Trial-by-trial notes on an antibody Fv against nitrite reductase small subunit

The target is the small subunit of nitrite reductase (NAD(P)H) from Alteromonadales, possibly one domain of it. The binder is an antibody Fv with two chains, VH and VL. Structures and binding effects here are computed, not measured, and whether any design really binds is unknown.

Target sequence: MSTEQNWTDICHFNDLVDNSGVCALVKEQQVAIFKVLEKGQAHFYAISNWDPIGKANVLYRGLIGSVADKTVIISPLYKQRYCLTSGECLDDEARKVSVYDVRVEGDKVQLAVA
Starting design: VH: EVQLVESGGGLVQPGGSLRLSCSASGFTFSDYDMHWVRQVPGKGLVWISFTFFDGSAAAYADSVRGRFIISRDNAKNTLYLEMNNLRGEDTAVYYCAREVDGALDWGQGTLVTVSS VL: DIQLTQSPDSLAVSLGERATINCKSSQSLYLSEYKKNALNWYQQRPGQPPRLLIHWASNRASGVPDRFSGSGFGTDFTLTITSLQAEDVAIYYCQQDYMFDFTFGQGTKLEIK

Predicted starting complex, target first:
């Protein structure tokens, strides 16, 4: 049986600040959502807000960076870097964060949480 | 002996540009996050920017975002601050600082004066 | 932004006496993973760059005399200077680096009465 994703409206596109993150609570999961300007275009990423190394819900407050053409979020606690596309930690291969589908539909930023 | 030596300060007209340098010695430069902090003469300390040890990320105070660019050259042990579209309010002593365990280790500073 | 407010803005203290400088944060600076507070104190003597005195709220930096001590938790922090010396004339700043939010207090000027 195929599963269709259920999209939840999070906010308006203009509620997000360029190159920053916000935290949304959806189905009891804290999800960090980032708006990143890349080559003049906005891209949106969503990951778990839980930092498995720092053991705290802080990743939305992280610093956006770039390593070898990967867009990363840098945790404010231990400064480890998670790829926003894959969820993998560049600084500890044993660690990974969950990645969520996010899109802009009309004026709305939408998140898919299973 | 750990040393941070800033240079490139001087007098510049409003709207102008200036690039500051900070030469580092006495430690492994590429192991440390680096900061710029400024101080208007007779006033308090104001953080400006930092860059990660490998240059992979940078952050800026709102007052300079879009006008100032922090960078580093780890092969030359040098930190840079490119300052564009300078304003009178940017007049200050600019300090280079090394971050060690969340605390700052300061250079001697270089004066930037923005005046007609 | 996390704001740091120091009090007083200035004080005058007799040689050999005790000086107390307070720093209040608009948010808690406690990092439970480290069991430490992300607050530092700096001394800036006239014409000099700042010098680290206290890190993690209470740990004296290398070379800092025993008469300097820091204490506090969460939002309220104190720098204490006992047995005040002439060379302690300076401006003192608290600073926090909680979660990439780097700010300084406005400074407290210490003079000899």
């Amino acid at each position: 049986m195929s599963t269709e994703q259920n999209w939840t409206d999070i906010c308006h596109f203009n509620d997000l600040v360029d190159n920053s993150g916000v935290c949304a609570l959806v189905k009891e999961q804290q999800v960090a959502i980032f708006k990143v300007l890349e080559k003049g275009q906005a891209h949106f990423y969503a990951i778990s807000n839980w930092d498995p190394i720092g053991k705290a819900n802080v990743l939305y407050r992280g610093l956006i960076g770039s390593v070898a053409d990967k867009t990363v979020i840098i945790s404010p606690l231990y400064k480890q870097r998670y790829c926003l596309t894959s969820g993998e930690c560049l600084d500890d291969e044993a660690r990974k964060v969950s990645v969520y589908d996010v899109r802009v539909e009309g004026d709305k930023v939408q998140l898919a949480v299973a | 002996e750990v040393q941070l030596v800033e240079s490139g300060g001087g007098l510049v007209q409003p709207g102008g540009s200036l690039r500051l340098s900070c030469s580092a010695s006495g430690f492994t430069f590429s192991d440390y996050d680096m900061h710029w902090v400024r101080q208007v003469p007779g006033k308090g300390l104001v953080w400006i920017s930092f860059t990660f040890f490998d240059g992979s990320a940078a952050a800026y105070a709102d007052s300079v975002r879009g006008r100032f660019i922090i960078s580093r050259d780890n092969a030359k042990n040098t930190l840079y601050l490119e300052m564009n579209n300078l304003r009178g309010e940017d007049t200050a002593v600019y300090y280079c600082a090394r971050e060690v365990d969340g605390a700052l280790d300061w250079g001697q500073g270089t004066l930037v004066t923005v005046s007609s | 932004d996390i704001q740091l407010t120091q009090s007083p803005d200035s004080l005058a203290v007799s040689l050999g006496e005790r000086a107390t400088i307070n720093c209040k944060s608009s948010q808690s600076l406690y990092l439970s993973e480290y069991k430490k507070n992300a607050l530092n104190w700096y001394q800036q003597r006239p014409g000099q760059p700042p010098r680290l005195l206290i890190h993690w709220a209470s740990n004296r930096a290398s070379g800092v005399p025993d008469r300097f001590s820091g204490s506090g938790f969460g939002t309220d922090f104190t720098l204490t200077i006992t047995s005040l010396q002439a060379e302690d004339v300076a401006i003192y700043y608290c600073q926090q680096d909680y979660m990439f939010d780097f700010t300084f207090g406005q400074g407290t000027k210490l003079e000899i009465k």

Residues are numbered sequentially along each chain shown.

The site on the target combines strands (residues 63 to 67, 74, 75, 79 and 81) with nearby loops. Leu63, Ile74 and Leu77 offer nonpolar surface, while Lys79 and Arg81 carry positive charge. In the starting model, VH Asp33 and Glu99 form salt bridges with target Lys79, and VH Asp54 forms one with Arg81. VH Phe50 and Ala57 rest on Leu63. VL Phe100 covers Leu63, Ile74, Ser75, Pro76 and Lys79, beside VL Met99. Each trial below starts from the current lead, meaning the best design so far.

Trial 1. Q: Is the combination of VH A57G with VL L31R, Y34L and F100Y a gain-of-affinity substitution?
A: No, it is predicted to reduce affinity greatly, and the starting design stays the current lead. There, VH Ala57 touches target Leu63, VL Tyr34 lies on Tyr78, and VL Phe100 spans Leu63 to Lys79. The variant's model is too uncertain to show what replaces these contacts. Trimming nonpolar surface at VH 57 may contribute, but four replacements arrive together and none can be blamed alone.

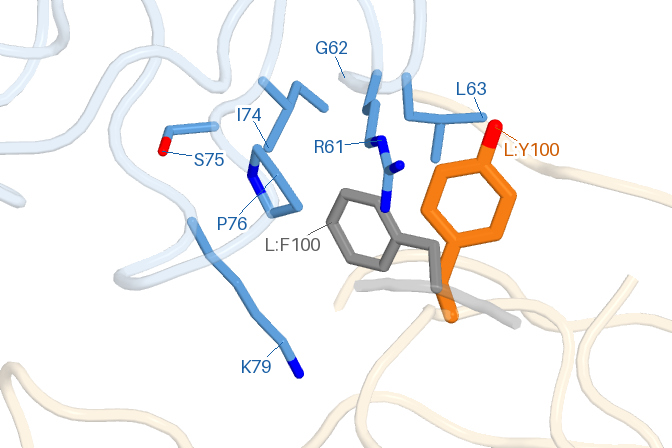
VL F100Y, with the old side chain gray, the new one orange and target residues including Leu63, Ile74 and Lys79 blue; the variant is laid onto the earlier design's pose. In every panel, a dashed line is a polar contact in that particular model; the description keeps to bonds found in a majority of the models.

Trial 2. Q: Is VL Y34R an upgrade?
A: Yes, a predicted upgrade, and Arg34 is carried forward. Tyr34 in CDR-L1 packs against target Tyr78. Arg34 keeps that packing, and its backbone adds a hydrogen bond to Tyr78. Neighbouring VL Glu33 also gains contact with Lys55. As the only replacement, Y34R earns the credit; the long Arg side chain probably suits the face of an aromatic residue.

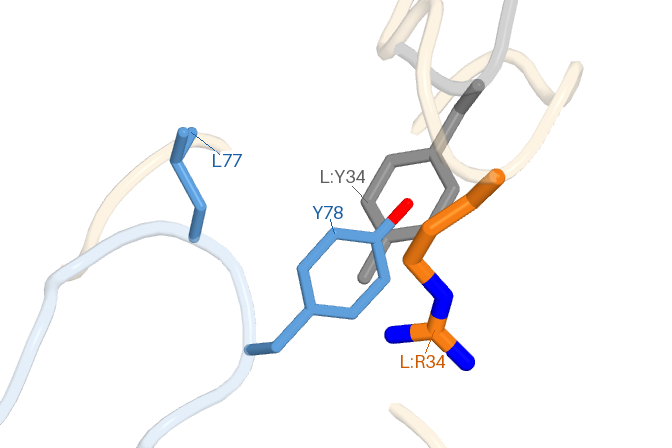
VL Y34R beside target Leu77 and Tyr78.

Trial 3. Q: Is the set VH F53D with VL E33D, R34E and F100Y harmful or helpful to the complex with the target?
A: Harmful, by a large predicted margin; the current lead stands. In it, VH Phe53 packs on target Arg81, VL Glu33 forms a salt bridge with Lys55, VL Arg34 covers Tyr78, and VL Phe100 lies across the nonpolar patch. None of the new side chains can be placed reliably. An acid near Arg81 or Lys55 should be tolerable on charge alone, so the contacts do not identify a culprit.

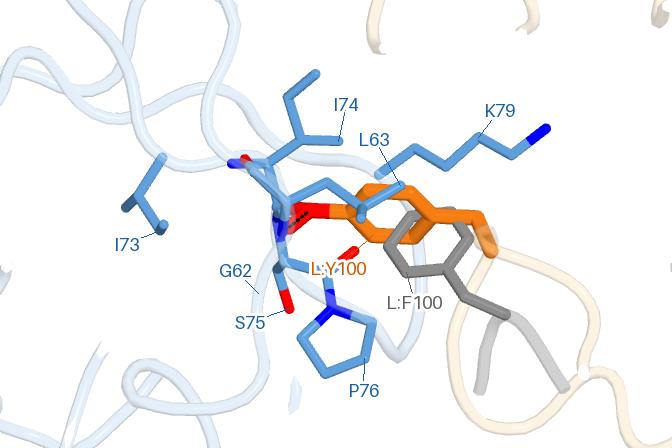
VL F100Y near target Leu63, Ile74, Pro76 and Lys79.

Trial 4. Q: Does the variant with VH A57L and VL R34Y lose affinity for the target?
A: Yes, a large loss is predicted, and neither replacement is kept. VH Ala57 sits lightly near target Ile64, Gly65 and Ile74, and VL Arg34 holds Tyr78. The new model gives no dependable contacts. Since Tyr34 is already accommodated in the starting design, the bulkier Leu57 is the likelier problem, though the pair is not separated.

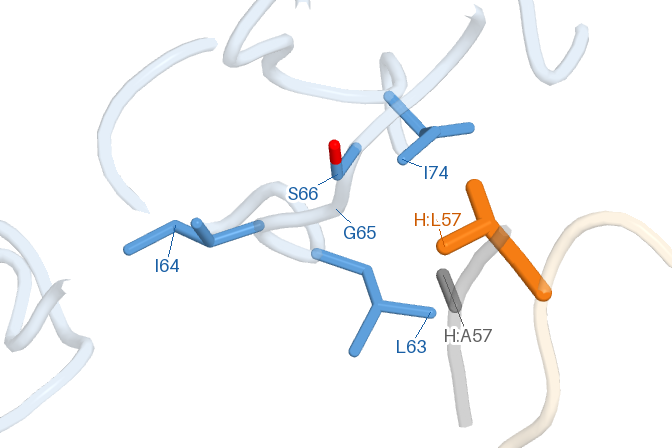
VH A57L near target Leu63, Ile64, Gly65 and Ile74.

Trial 5. Q: Is VH A57H, together with VL R34Y, a gain-of-affinity substitution?
A: No, affinity is predicted to fall sharply, so the current lead is unchanged. The starting contacts are those of Trial 4: small Ala57 near Ile64, Gly65 and Ile74, and Arg34 on Tyr78. Again no trustworthy arrangement emerges. His is also larger than Ala, which hints at limited room at VH 57, but R34Y accompanies it here too.

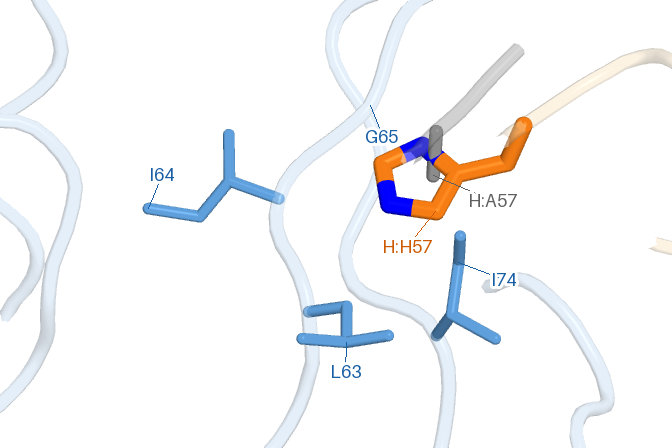
VH A57H near target Leu63, Ile64, Gly65 and Ile74.

Trial 6. Q: Is the set VH F52R, F53L and D54S with VL F100H an upgrade?
A: No, a large predicted downgrade, and the current lead remains. VH Phe52 packs on target Ile74 and Lys79, Phe53 on Arg81, and Asp54 forms a salt bridge with Arg81. The variant's interface cannot be resolved. A plausible reason is charge: D54S removes an acid and F52R adds a base beside basic Lys79 and Arg81. The separate effects remain unknown.

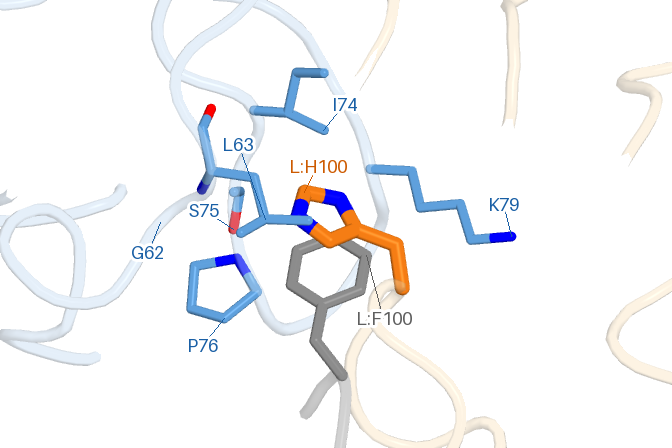
VL F100H near target Leu63, Ile74, Pro76 and Lys79.

Trial 7. Q: Is VH D33E with VL E33Q harmful or helpful to the complex with the target?
A: Helpful, according to the prediction, and both replacements join the current lead. VH Glu33 keeps the salt bridge with target Lys79 and adds packing on it, perhaps because Glu is longer than Asp. VL Gln33 gives up the salt bridge with Lys55 but reaches Ala56 and Leu77, while its backbone still bonds to Tyr78. The VL Arg34 backbone bond and Met99's contact with Leu77 disappear, so the gain has costs, and the pair shares the credit.

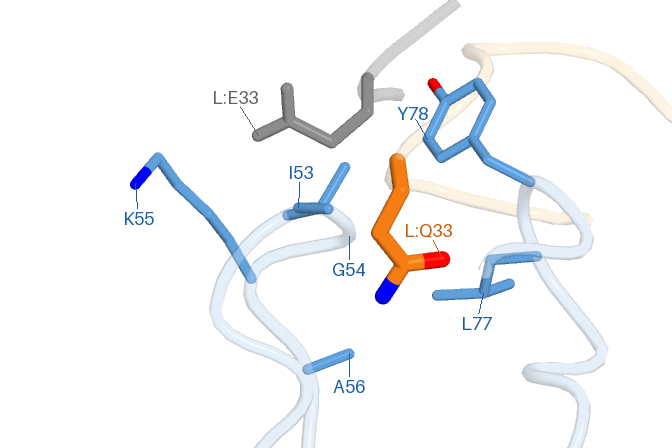
VL E33Q near target Lys55, Ala56, Leu77 and Tyr78.

Trial 8. Q: Does the variant with VH F53Y and VL A38K lose affinity for the target?
A: No, it is predicted to gain affinity, and both replacements are carried forward. VH Phe53 only grazes target Arg81; Tyr53 grazes Arg81 and Asp91. VL residue 38 has no steady target contact before or after. VL Leu31, itself unchanged, now packs on Leu77. These small shifts do not clearly explain the improvement, and neither replacement can claim it.

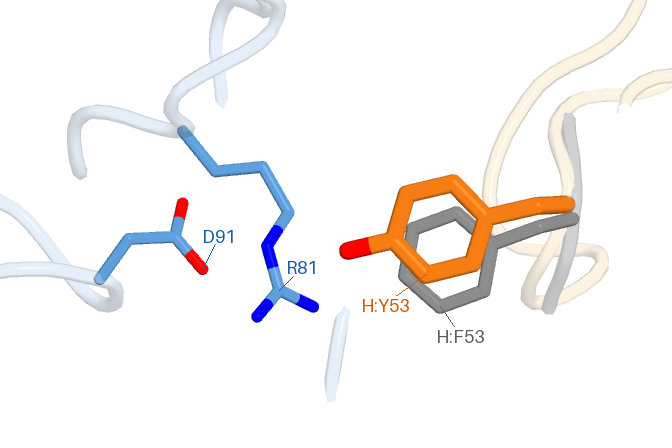
VH F53Y near target Arg81 and Asp91.

Trial 9. Q: Is VH A58S with VL F100W a gain-of-affinity substitution?
A: No, the pair is predicted to reduce affinity greatly, and the current lead holds. VH Ala58 has only marginal contact with target Leu63, whereas VL Phe100 spans Gly62, Leu63, Ile74, Ser75, Pro76 and Lys79. The variant's placement is unreliable. Trp is larger than Phe and may not fit this version of the interface, but A58S is present as well.

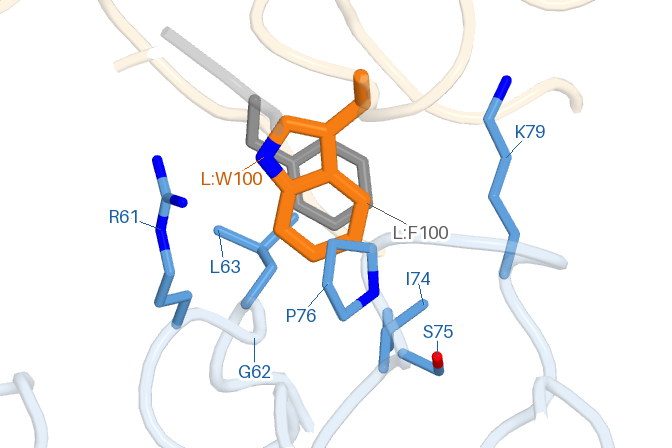
VL F100W near target Gly62, Leu63, Ile74, Pro76 and Lys79.

Trial 10. Q: Is the set VH Y53W, D54W and A57F with VL R34H an upgrade?
A: No, a large downgrade is predicted, and nothing is kept. In the current lead, VH Asp54 forms a salt bridge with target Arg81, Ala57 packs on Leu63, and VL Arg34 uses its side chain to hydrogen-bond the backbone of Leu77 while covering Tyr78. No new contacts can be read with confidence. Losing the acid at VH 54 probably hurts, but four replacements share the outcome.

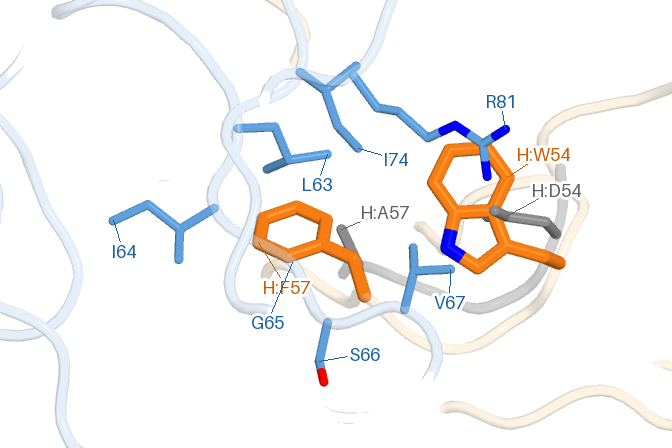
VH A57F and D54W near target Leu63, Ile74 and Arg81, laid onto the earlier design's pose.

Trial 11. Q: Is VL F100W, made alone, harmful or helpful to the complex with the target?
A: Harmful, with a large predicted loss, so Phe100 stays. Phe100 makes broad contact from target Gly62 to Lys79, and the model cannot settle Trp100 in its place. This trial isolates the replacement: in this background, Trp100 is enough to cause the loss. Its greater size is a likely reason.

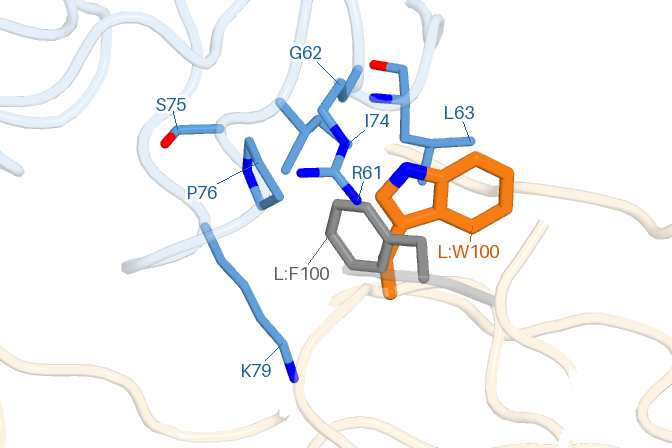
VL F100W as a single replacement, near target Leu63, Ile74, Ser75 and Lys79.

Trial 12. Q: Does the variant with VL Y98F and F100W lose affinity for the target?
A: Yes, it is predicted to lose a great deal, and the current lead is unchanged. VL Tyr98 only brushes target Arg61, while Phe100 carries the broad contact. The new pose is again uncertain. Y98F evidently does not rescue Trp100 by itself; its own effect is untested.

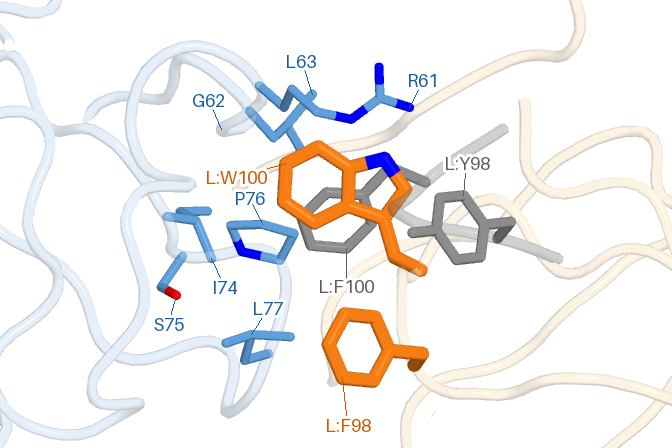
VL F100W and Y98F near target Arg61, Leu63, Ile74 and Leu77.

Trial 13. Q: Is VL K36E with F100W a gain-of-affinity substitution?
A: No, affinity is predicted to drop sharply, and neither replacement is kept. VL Lys36 has no steady contact with the target, so its charge reversal offers no direct explanation. Phe100's broad contact is again replaced by an unresolved model. K36E alone does not make Trp100 workable.

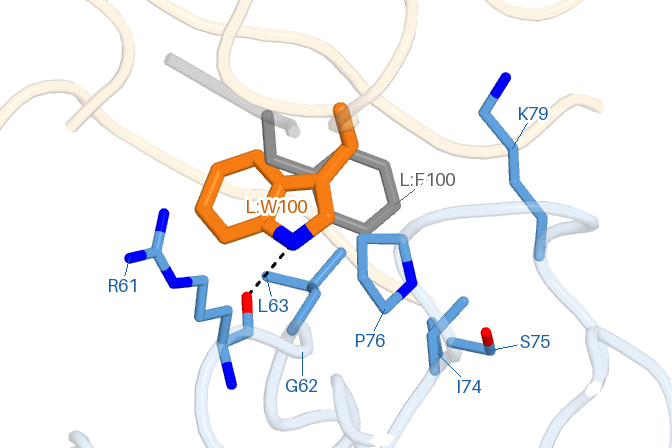
VL F100W near target Gly62, Leu63, Ile74 and Lys79.

Trial 14. Q: Is VH S56L with VL M99D an upgrade?
A: No, a large predicted downgrade, and the current lead survives. VH Ser56 pairs backbone to backbone with target Ser66, and VL Met99 packs on Val58, Arg61 and Pro76. Neither new residue has a reliable position. Asp99 probably suits nonpolar Val58 and Pro76 less well than Met, but S56L may matter too.

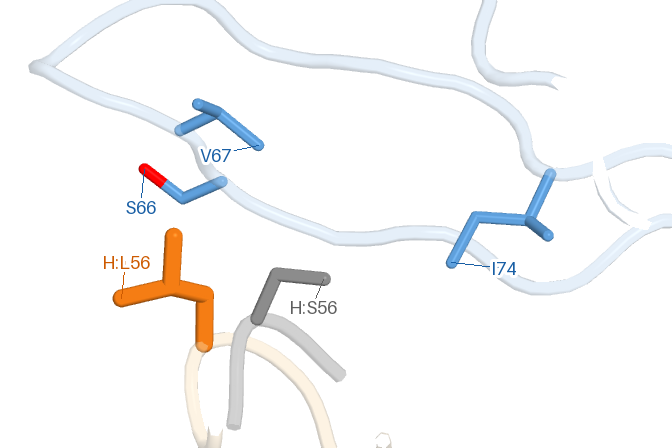
VH S56L near target Ser66, Val67 and Ile74, laid onto the earlier design's pose.

Trial 15. Q: Is the set VH L104F with VL K36E, Y98F and F100W harmful or helpful to the complex with the target?
A: Helpful, by prediction, and all four replacements enter the current lead. VL Trp100 now packs on target Gly62, Leu63, Ser75, Pro76 and Lys79, and its side chain hydrogen-bonds the backbone of Ile74. VH 104 and VL 36 still lack steady target contacts, and Phe98 only brushes Arg61. VL Gln33 loses its backbone bond to Tyr78. Trp100 fails alone and with Y98F or K36E singly, so its success depends on company; which partners matter is unresolved.

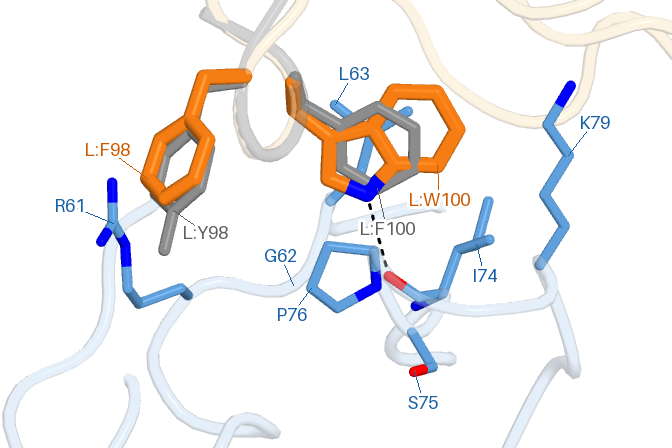
VL F100W and Y98F near target Arg61, Leu63, Ile74 and Lys79.

The overall best is the Trial 15 design, predicted to be far better than the starting design.

Final design: VH: EVQLVESGGGLVQPGGSLRLSCSASGFTFSDYEMHWVRQVPGKGLVWISFTFYDGSAAAYADSVRGRFIISRDNAKNTLYLEMNNLRGEDTAVYYCAREVDGAFDWGQGTLVTVSS VL: DIQLTQSPDSLAVSLGERATINCKSSQSLYLSQRKENKLNWYQQRPGQPPRLLIHWASNRASGVPDRFSGSGFGTDFTLTITSLQAEDVAIYYCQQDFMWDFTFGQGTKLEIK

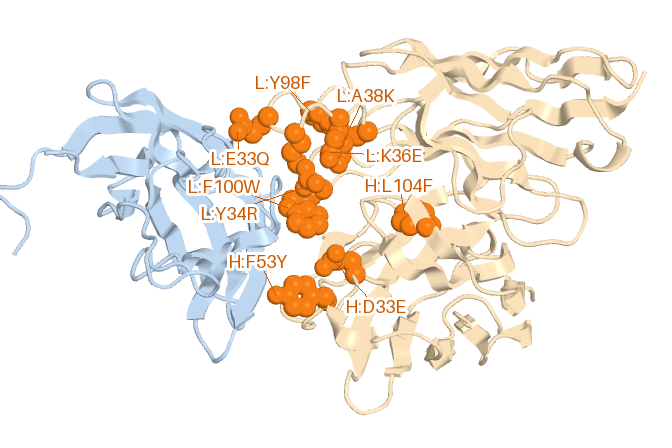
The whole final complex, with the target pale blue, the binder pale orange and side chains that differ from the start shown as orange spheres.

What does this target want from a binder? The predictions favor acids facing its basic strand residues: VH Glu33 for Lys79 and VH Asp54 for Arg81. Both sets that remove Asp54 fare far worse, though never in isolation. VH Phe50 and Phe52 supply nonpolar contact with Leu63 and Ile74, and VH 57 is best left as small Ala: Gly, Leu, His and Phe all appear in losing sets, always with other replacements.

On VL, Arg34 is the clearest single gain, covering Tyr78. Leu31, Gln33 and Met99 favor the neighbouring loops, and an acid at 99 looks unwise, with the doubt that S56L accompanies it. VL 100 wants a broad aromatic side chain: Phe serves well, and Trp serves only alongside L104F, K36E and Y98F. Tyr and His there appear only in losing sets, so caution is reasonable but proof is lacking. The wider lesson is to retest a failed replacement in a new background before discarding it.